Biochemist: The target is the TipAS antibiotic-recognition domain-containing protein: MHKLSKEYLAECVQALDIEQTDSLSSTDNWAHVNKTLVHQDWDILYKKLAEYVDETAVNNESVQALMKEHFEIACRFYIPSKKAYIGMAIFYNQNEDMKKFHNSYHPAMVEYLGDAIVYYADNNL

The starting antibody Fv, numbered sequentially along each chain, is: VH: QVQLVQSGAEVKKPGSSVKVSCKASGGNSSYQADSWVRQAPGQGLEYLGYIIPIFDLTNYNEKFKGRVTITADKSTSTAYMELSSLRSEDTAVYYCARNTKDDDDPDTEVLVWGQGTMVTVSS VL: DVVMTQSPLSLPVTLGQPASISCRSSQSVADSSGTTELNWFQQRPGQSPRRLIYKASNRASGVPDRFSGSGSGTDFTLKISRVEAEDVGVYYCMQELFNPWTFGQGTKLEIK

Backbone model:
């Protein structure tokens, strides 16, 4: 993530803000989403992902298969653009509550996940 | 500044449930966690869990496995903590708290607490 | 669970004297960026808790500069440079890196 230019990161943050705000307003605050199932699927996913954080590069095939699942969970809310999905990585790293949530699975999770999101987005979106 | 106002004191029988509310004034911050902590009389602080309302994303203390449920109503800026199968040892003051940014200095964190809700479980 | 152990549990102090409270975690509470998720709380008699220190050494808004936090890894200290009457209460450390978040037992500060 820190390898991306400040200008590009700002574009990603803006894309997330626009797309998320539009999605919330047009769907009555994501009333269509089964958030209980989202939370259960995140918990399973992040427990699996945590096993890779210390030893495995984010471009690993198994890690990227988990990132496909992660992107599919995000799609339950709305289909993010490439920049908006990268914007989610930035958001998780900058929002203290989201950072603490992710790092409860592994102390390096939020940074690892952010890098994994960028790789997935660059190669699939 | 955000203020957190909790529902009033409750007296409950063993085996019942209690649902404590925590209403935020001064805005609806869907991205910030509402956390819950309790304190038995004369005892220390004990974490129950939190919710990040926009995602209904919850995190619970396993000690309360299956007995605690934390929810939020974004339309009313209110979080709820429900504790079921109450026991006498659940008698405590229950607090909600929210980590937020200082209005005057967004680089400074502020942790805002509710006034507490006494829950008494009597046999 | 990460166990947080405070010392001392009771701390009588003469007004105007310094006070020091130790907190030890059963494992490191620093994330991969080196950010230490260690808080100090003060609870005055009859009141809700108040956060004094976050991320081991940052004073929360409105906290007097006589309060300071230090430490890293597993060993943390809260210091009060000159104890005042309003400092009476119970002090808790708390880690918020690992679920569940856990508190120390508390240190009751009293004026001799």
């Amino acid at each position: 993530m820190h390898k991306l230019s400040k200008e590009y990161l700002a574009e990603c943050v803006q894309a997330l803000d626009i797309e998320q705000t539009d999605s919330l307003s047009s769907t009555d605050n994501w009333a269509h989403v089964n958030k209980t199932l989202v939370h259960q699927d995140w918990d399973i996913l992040y427990k699996k992902l945590a096993e890779y954080v210390d030893e495995t590069a984010v471009n690993n095939e198994s890690v990227q298969a988990l990132m496909k699942e992660h992107f599919e969970i995000a799609c339950r809310f709305y289909i993010p653009s490439k920049k908006a999905y990268i914007g989610m990585a930035i958001f998780y790293n900058q929002n203290e509550d989201m950072k603490k949530f992710h790092n409860s699975y592994h102390p390096a999770m939020v940074e690892y996940l952010g890098d994994a999101i960028v790789y997935y987005a660059d190669n699939n979106l | 500044q955000v203020q957190l106002v909790q529902s009033g004191a409750e007296v409950k029988k063993p085996g019942s449930s209690v649902k404590v509310s925590c209403k935020a004034s001064g805005g609806n911050s869907s991205y910030q966690a509402d956390s819950w902590v309790r304190q038995a009389p004369g005892q220390g602080l004990e974490y129950l869990g939190y919710i990040i309302p926009i995602f209904d994303l919850t995190n619970y203390n396993e000690k309360f496995k299956g007995r605690v449920t934390i929810t939020a109503d974004k339309s009313t800026s209110t979080a709820y903590m429900e504790l079921s199968s109450l026991r006498s040892e659940d008698t405590a003051v229950y607090y909600c708290a929210r980590n937020t940014k200082d209005d005057d200095d967004p680089d400074t964190e502020v942790l805002v607490w509710g006034q507490g809700t006494m829950v008494t479980v009597s046999s | 669970d990460v166990v947080m152990t405070q010392s001392p549990l009771s701390l009588p102090v003469t007004l105007g004297q310094p006070a020091s409270i130790s907190c030890r975690s059963s494992q490191s509470v620093a994330d991969s960026s080196g950010t230490t998720e260690l808080n100090w709380f003060q609870q005055r008699p009859g009141q809700s808790p108040r956060r004094l220190i976050y991320k081991a050494s940052n004073r929360a808004s409105g906290v007097p500069d006589r309060f300071s936090g230090s430490g890293s890894g597993t060993d943390f200290t809260l210091k009060i440079s000159r104890v005042e009457a309003e400092d009476v209460g119970v002090y808790y450390c708390m880690q918020e890196l690992f679920n569940p978040w856990t508190f120390g037992q508390g240190t009751k500060l009293e004026i001799k």

Structural biologist: All structures and binding effects discussed here are computed predictions, not laboratory measurements.

Biochemist: I suspect the first replacement, heavy-chain D56L, impairs recognition. True?

Structural biologist: True, predicted recognition is impaired, so the starting design remains our reference, the best so far. Both side chains rest against target Lys35, but leucine cannot complement its charge, which may explain the loss. Heavy-chain Phe55 also loses contact with target Phe91.

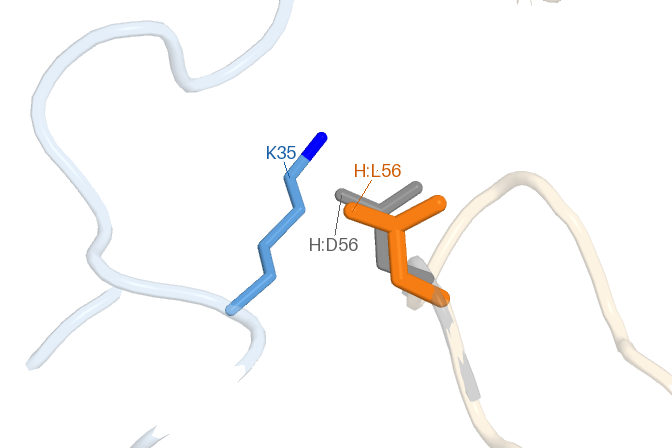
Heavy-chain D56L beside target Lys35, with the old side chain gray, the new one orange and the target blue. Each close-up shows one of several predicted models, with close polar atoms joined by dashes; the text goes by what most predictions agree on, which may be fewer bonds.

Biochemist: Does heavy-chain I52V disrupt association?

Structural biologist: Yes, modelled association suffers. Isoleucine fits against target Asp97 and Met98, whereas valine, one carbon smaller, hardly reaches them. That extra reach seems to matter.

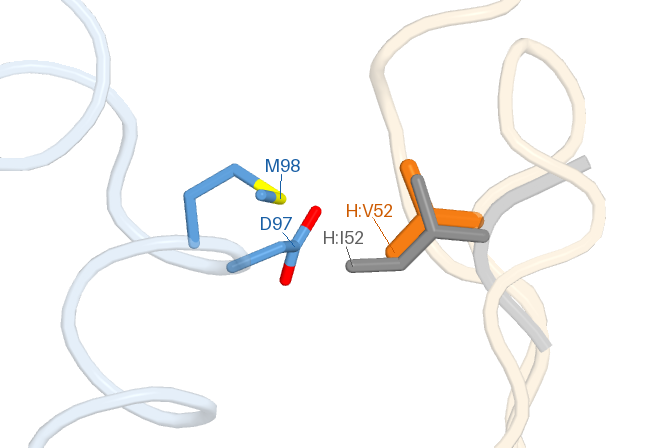
Heavy-chain I52V with target Asp97 and Met98.

Biochemist: After heavy-chain L57V, does binding go down?

Structural biologist: Yes, predicted binding goes down. Valine keeps leucine's contacts with target Trp42 and Phe101 and adds His39, so the contacts alone don't explain the decline.

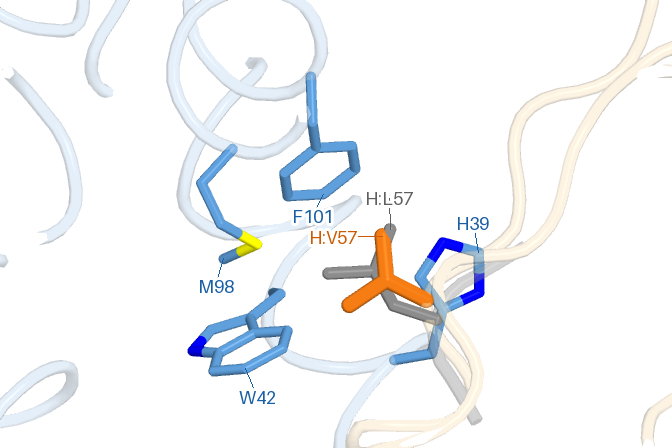
Heavy-chain L57V with target His39, Trp42, Met98 and Phe101.

Biochemist: Does the antibody bind better with heavy-chain F55L?

Structural biologist: No, the prediction is about the same, and the reference stands. Phenylalanine nestles among target Trp30, Trp42, Phe77, Phe91 and Met98, and leucine retains all but Phe91. This largely aromatic pocket apparently accepts a hydrophobic side chain without a ring.

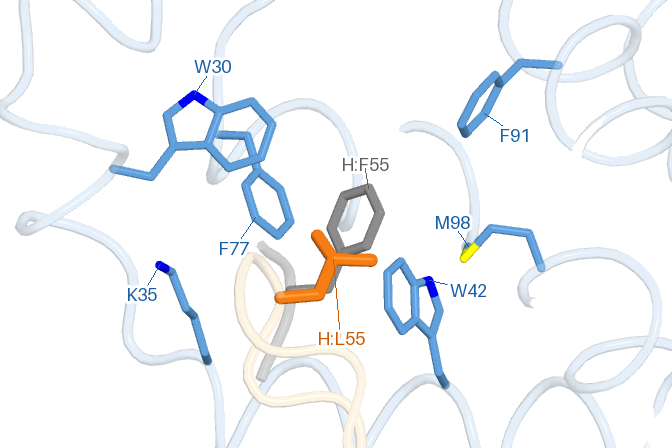
Heavy-chain F55L with target Trp30, Trp42, Phe77, Phe91 and Met98.

Biochemist: Suppose I say heavy-chain Y31K impairs recognition. Is that true?

Structural biologist: Not true; predicted recognition improves, and this becomes the reference. Like tyrosine, lysine hydrogen-bonds to target Gln20 and lies against Phe91. It gives up packing against Gln20 but adds a backbone hydrogen bond with target Asn95. Its long, flexible chain may preserve nonpolar contact while letting that bond form.

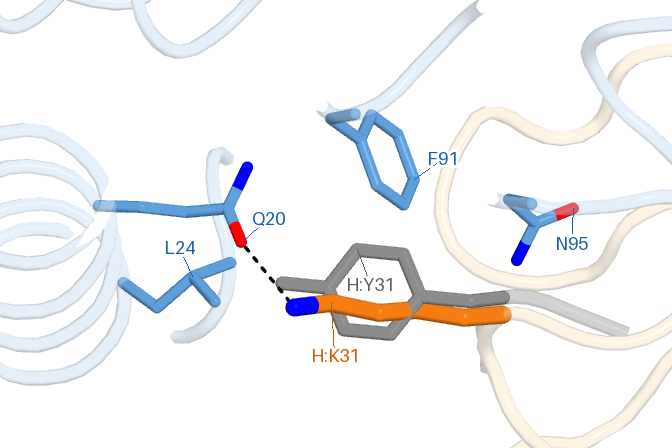
Heavy-chain Y31K with target Gln20, Leu24, Phe91 and Asn95.

Biochemist: Do heavy-chain I52N and D56Q, together with light-chain S32F, disrupt association?

Structural biologist: Yes, severely in the prediction. In the reference, heavy-chain Ile52 meets target Asp97 and Met98, heavy-chain Asp56 meets target Lys35, and light-chain Ser32 engages target Pro107, Ala108 and Glu111. The variant cannot be placed reliably, so its contacts are unknown, and no single replacement can be blamed.

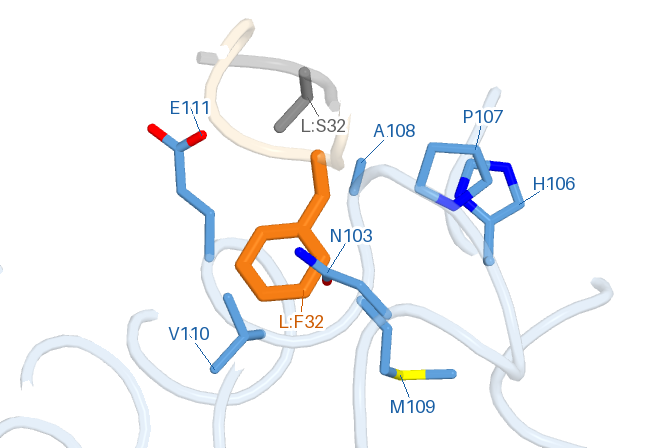
Light-chain S32F, overlaid on the reference pose, with target Pro107, Ala108 and Glu111.

Biochemist: With heavy-chain N28T, Q32S and I54V, does binding drop?

Structural biologist: Yes, computed binding drops sharply. Position 28 has no stable target contact either way, and position 32 still only grazes target Asp97. Position 54 trades target Trp30 for Leu24. Meanwhile, heavy-chain Lys31 loses its bond to target Asn95, and heavy-chain Phe55 loses target Trp42 and Phe77. Together, the replacements seem to unseat the hydrophobic cluster.

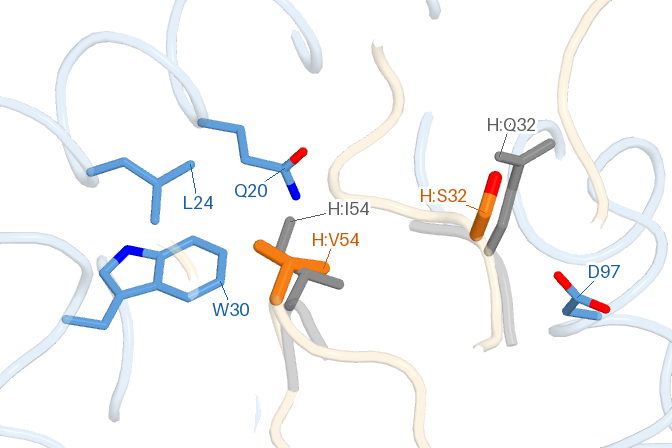
Heavy-chain I54V and Q32S with target Gln20, Leu24, Trp30 and Asp97.

Biochemist: Is binding better with heavy-chain A33H?

Structural biologist: No, it is predicted to be far worse. Alanine sits against target Asp97 and makes a backbone hydrogen bond to it; histidine scarcely touches it. Heavy-chain Lys31 loses target Phe91 and Asn95, and heavy-chain Ile54 loses target Trp30. The ring probably doesn't fit, and a new salt bridge from light-chain Glu37 to target Lys100 fails to compensate.

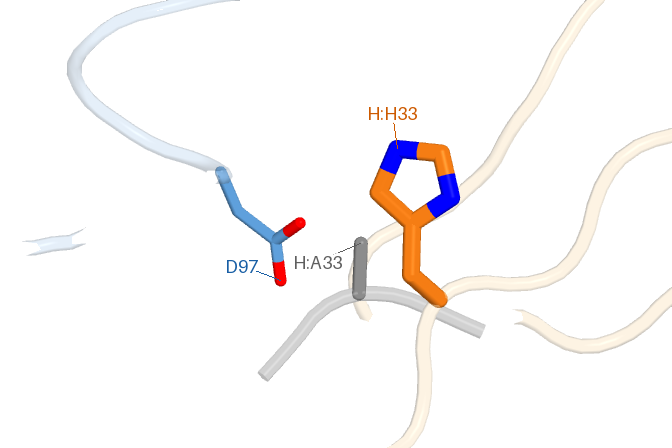
Heavy-chain A33H with target Asp97.

Biochemist: Light-chain S32G would impair recognition. True?

Structural biologist: Not true; modelled recognition improves, so S32G joins heavy-chain Y31K in the reference. Glycine gives up serine's contact with target Ala108 and hydrogen bond to Glu111, but keeps the bond between its backbone and that of target Pro107. Those losses don't explain a gain, though glycine's flexibility might ease the backbone pairing.

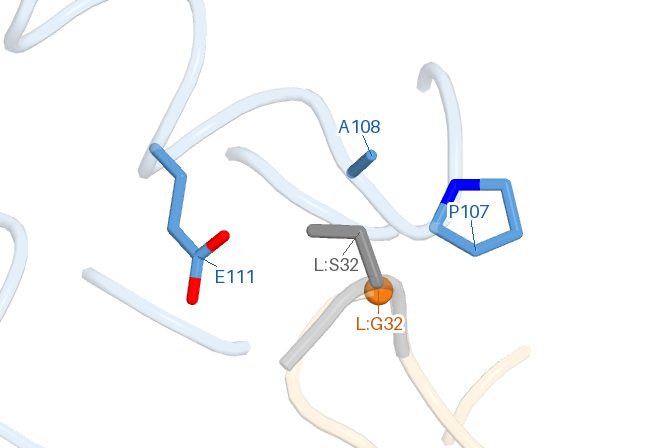
Light-chain S32G with target Pro107, Ala108 and Glu111.

Biochemist: Does light-chain E96A disrupt association?

Structural biologist: No, predicted association is essentially unaffected, and the reference stays. Glutamate lies along target Lys100 and forms a salt bridge with it, while alanine only brushes it. Light-chain Glu37 picks up a bridge to that lysine, which may offset the loss.

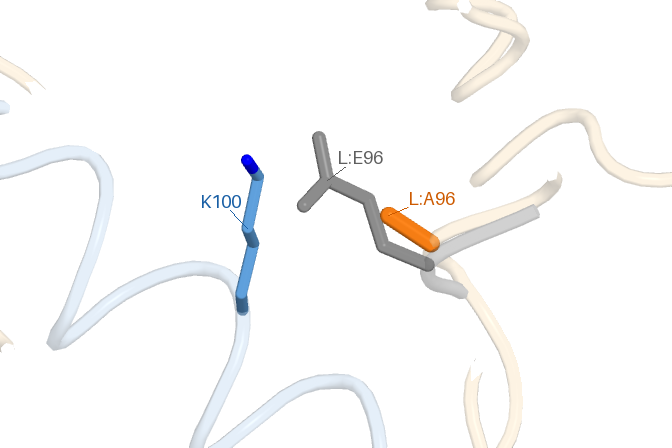
Light-chain E96A with target Lys100.

Biochemist: Does binding fall after heavy-chain F55M?

Structural biologist: No, computed binding stays level, and the reference keeps phenylalanine. Methionine holds on to target Trp30, Trp42 and Phe77, loses Phe91 and Met98, and adds a backbone hydrogen bond with His39. Heavy-chain Lys31 loses its bond to target Gln20, and heavy-chain Ile54 its contact with target Trp30. Again, a sizeable hydrophobic residue seems sufficient.

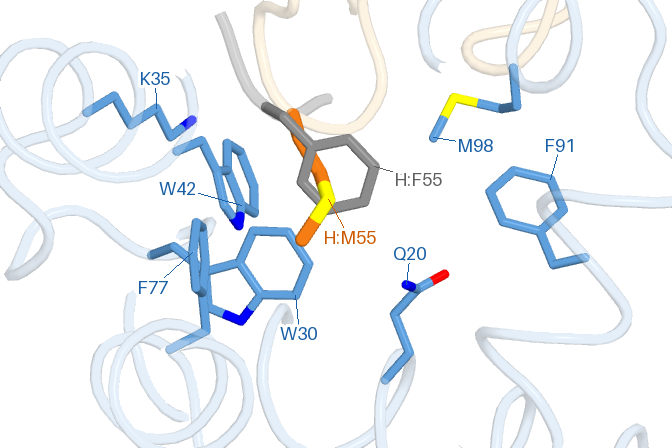
Heavy-chain F55M with target Trp30, Trp42, Phe77, Phe91 and Met98.

Biochemist: Does the antibody bind better with heavy-chain K31G?

Structural biologist: No, far worse, according to the prediction. Lysine engages target Gln20, Phe91 and Asn95, whereas glycine makes no lasting contact. This position appears to need a side chain that spans the gap.

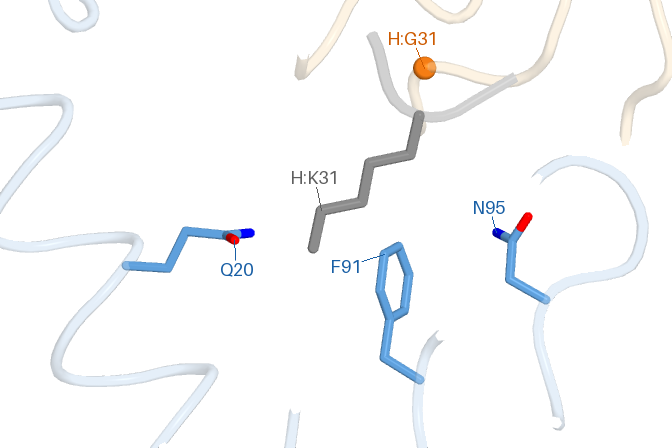
Heavy-chain K31G with target Gln20, Phe91 and Asn95.

Biochemist: I expect heavy-chain K31S and D56H plus light-chain D31W to impair recognition. Do they?

Structural biologist: They do; predicted recognition is greatly impaired. Before the change, heavy-chain Lys31 engages target Gln20, Phe91 and Asn95, heavy-chain Asp56 touches target Lys35, and light-chain Asp31 skims target Lys99, Asn103 and Pro107. Afterwards no trustworthy arrangement emerges, and this round cannot separate the three effects.

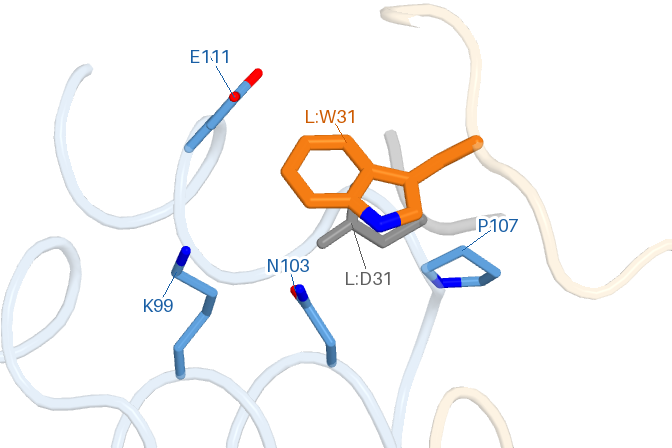
Light-chain D31W, overlaid on the reference pose, with target Lys99, Asn103, Pro107 and Glu111.

Biochemist: Do heavy-chain Q32N and E109G with light-chain E96D disrupt association?

Structural biologist: No, modelled association is promoted, and all three enter the reference. Heavy-chain Glu109 sits near the similarly negative target Glu96, while glycine makes no stable contact. Heavy-chain position 32 still grazes target Asn95 and Asp97, and light-chain Asp96 preserves the packing and salt bridge with target Lys100. Relief of repulsion is plausible, but no replacement is tested alone.

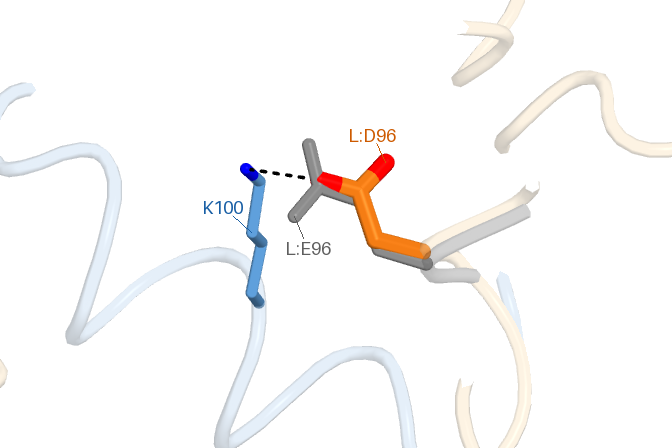
Light-chain E96D with target Lys100.

Biochemist: After heavy-chain K31F, N32Q and I54V, does binding go down?

Structural biologist: Yes, predicted binding goes down. Phenylalanine keeps target Phe91 and adds Gln20 and Trp30, but lacks lysine's backbone bond with Asn95. Position 32 remains marginal, and valine keeps target Trp30 while adding a backbone bond with Lys35. Heavy-chain Phe55 loses target Phe91, and light-chain Asp31 gains a salt bridge to target Lys99. Such mixed changes identify no single cause.

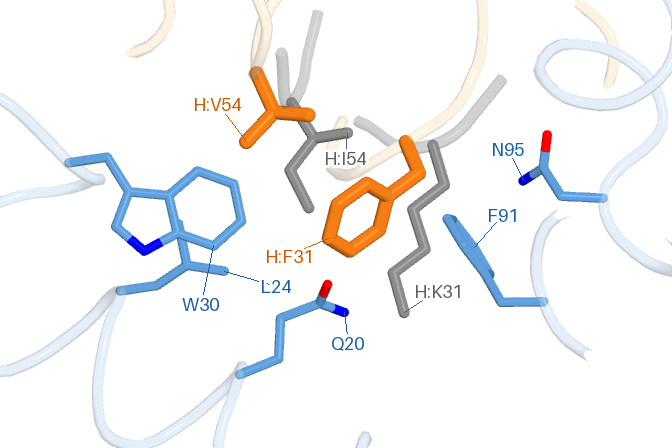
Heavy-chain K31F and I54V with target Gln20, Leu24, Trp30, Phe91 and Asn95.

Biochemist: Which design comes out best?

Structural biologist: The one carrying heavy-chain Y31K, Q32N and E109G with light-chain S32G and E96D. It is predicted to bind far better than the start, with a confidently modelled interface: VH: QVQLVQSGAEVKKPGSSVKVSCKASGGNSSKNADSWVRQAPGQGLEYLGYIIPIFDLTNYNEKFKGRVTITADKSTSTAYMELSSLRSEDTAVYYCARNTKDDDDPDTGVLVWGQGTMVTVSS VL: DVVMTQSPLSLPVTLGQPASISCRSSQSVADGSGTTELNWFQQRPGQSPRRLIYKASNRASGVPDRFSGSGSGTDFTLKISRVEAEDVGVYYCMQDLFNPWTFGQGTKLEIK

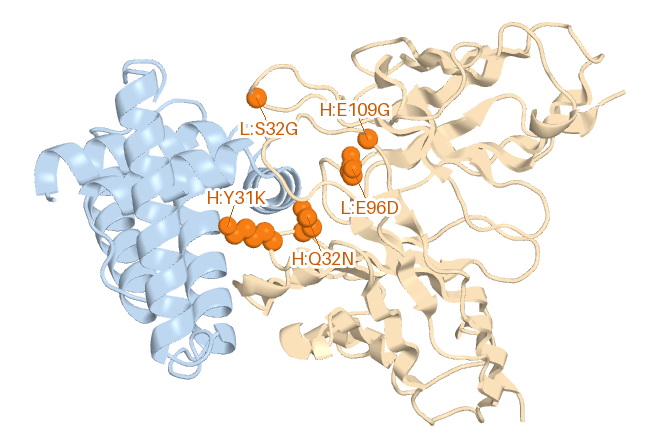
The final complex, with the target pale blue, the antibody pale orange and the changed side chains as orange spheres.

Biochemist: So what does this target want from a binder?

Structural biologist: The predictions favor a hydrophobic heavy-chain loop, with Ile52, Ile54, Phe55 and Leu57 covering the target surface around Trp30, Trp42, Met98 and Phe101. Position 55 also accepts leucine or methionine. Around these, the heavy chain does best with long, flexible Lys31 reaching target Phe91 and Asn95, small Ala33 against target Asp97, and acidic Asp56, which forms a salt bridge with target Lys35 in the final design.

On the light chain, they favor Gly32 pairing with the backbone of target Pro107. Light-chain Leu97 and Phe98 also contact that proline, and light-chain Lys55 bridges to target Glu96, though these three go untested. The acid at light-chain position 96 appears dispensable.

On the heavy chain, the predictions argue against valine at 52 or 57, leucine at 56, glycine at 31 and a bulky residue like histidine at 33. More tentatively, they favor avoiding an acid at heavy-chain position 109, beside target Glu96.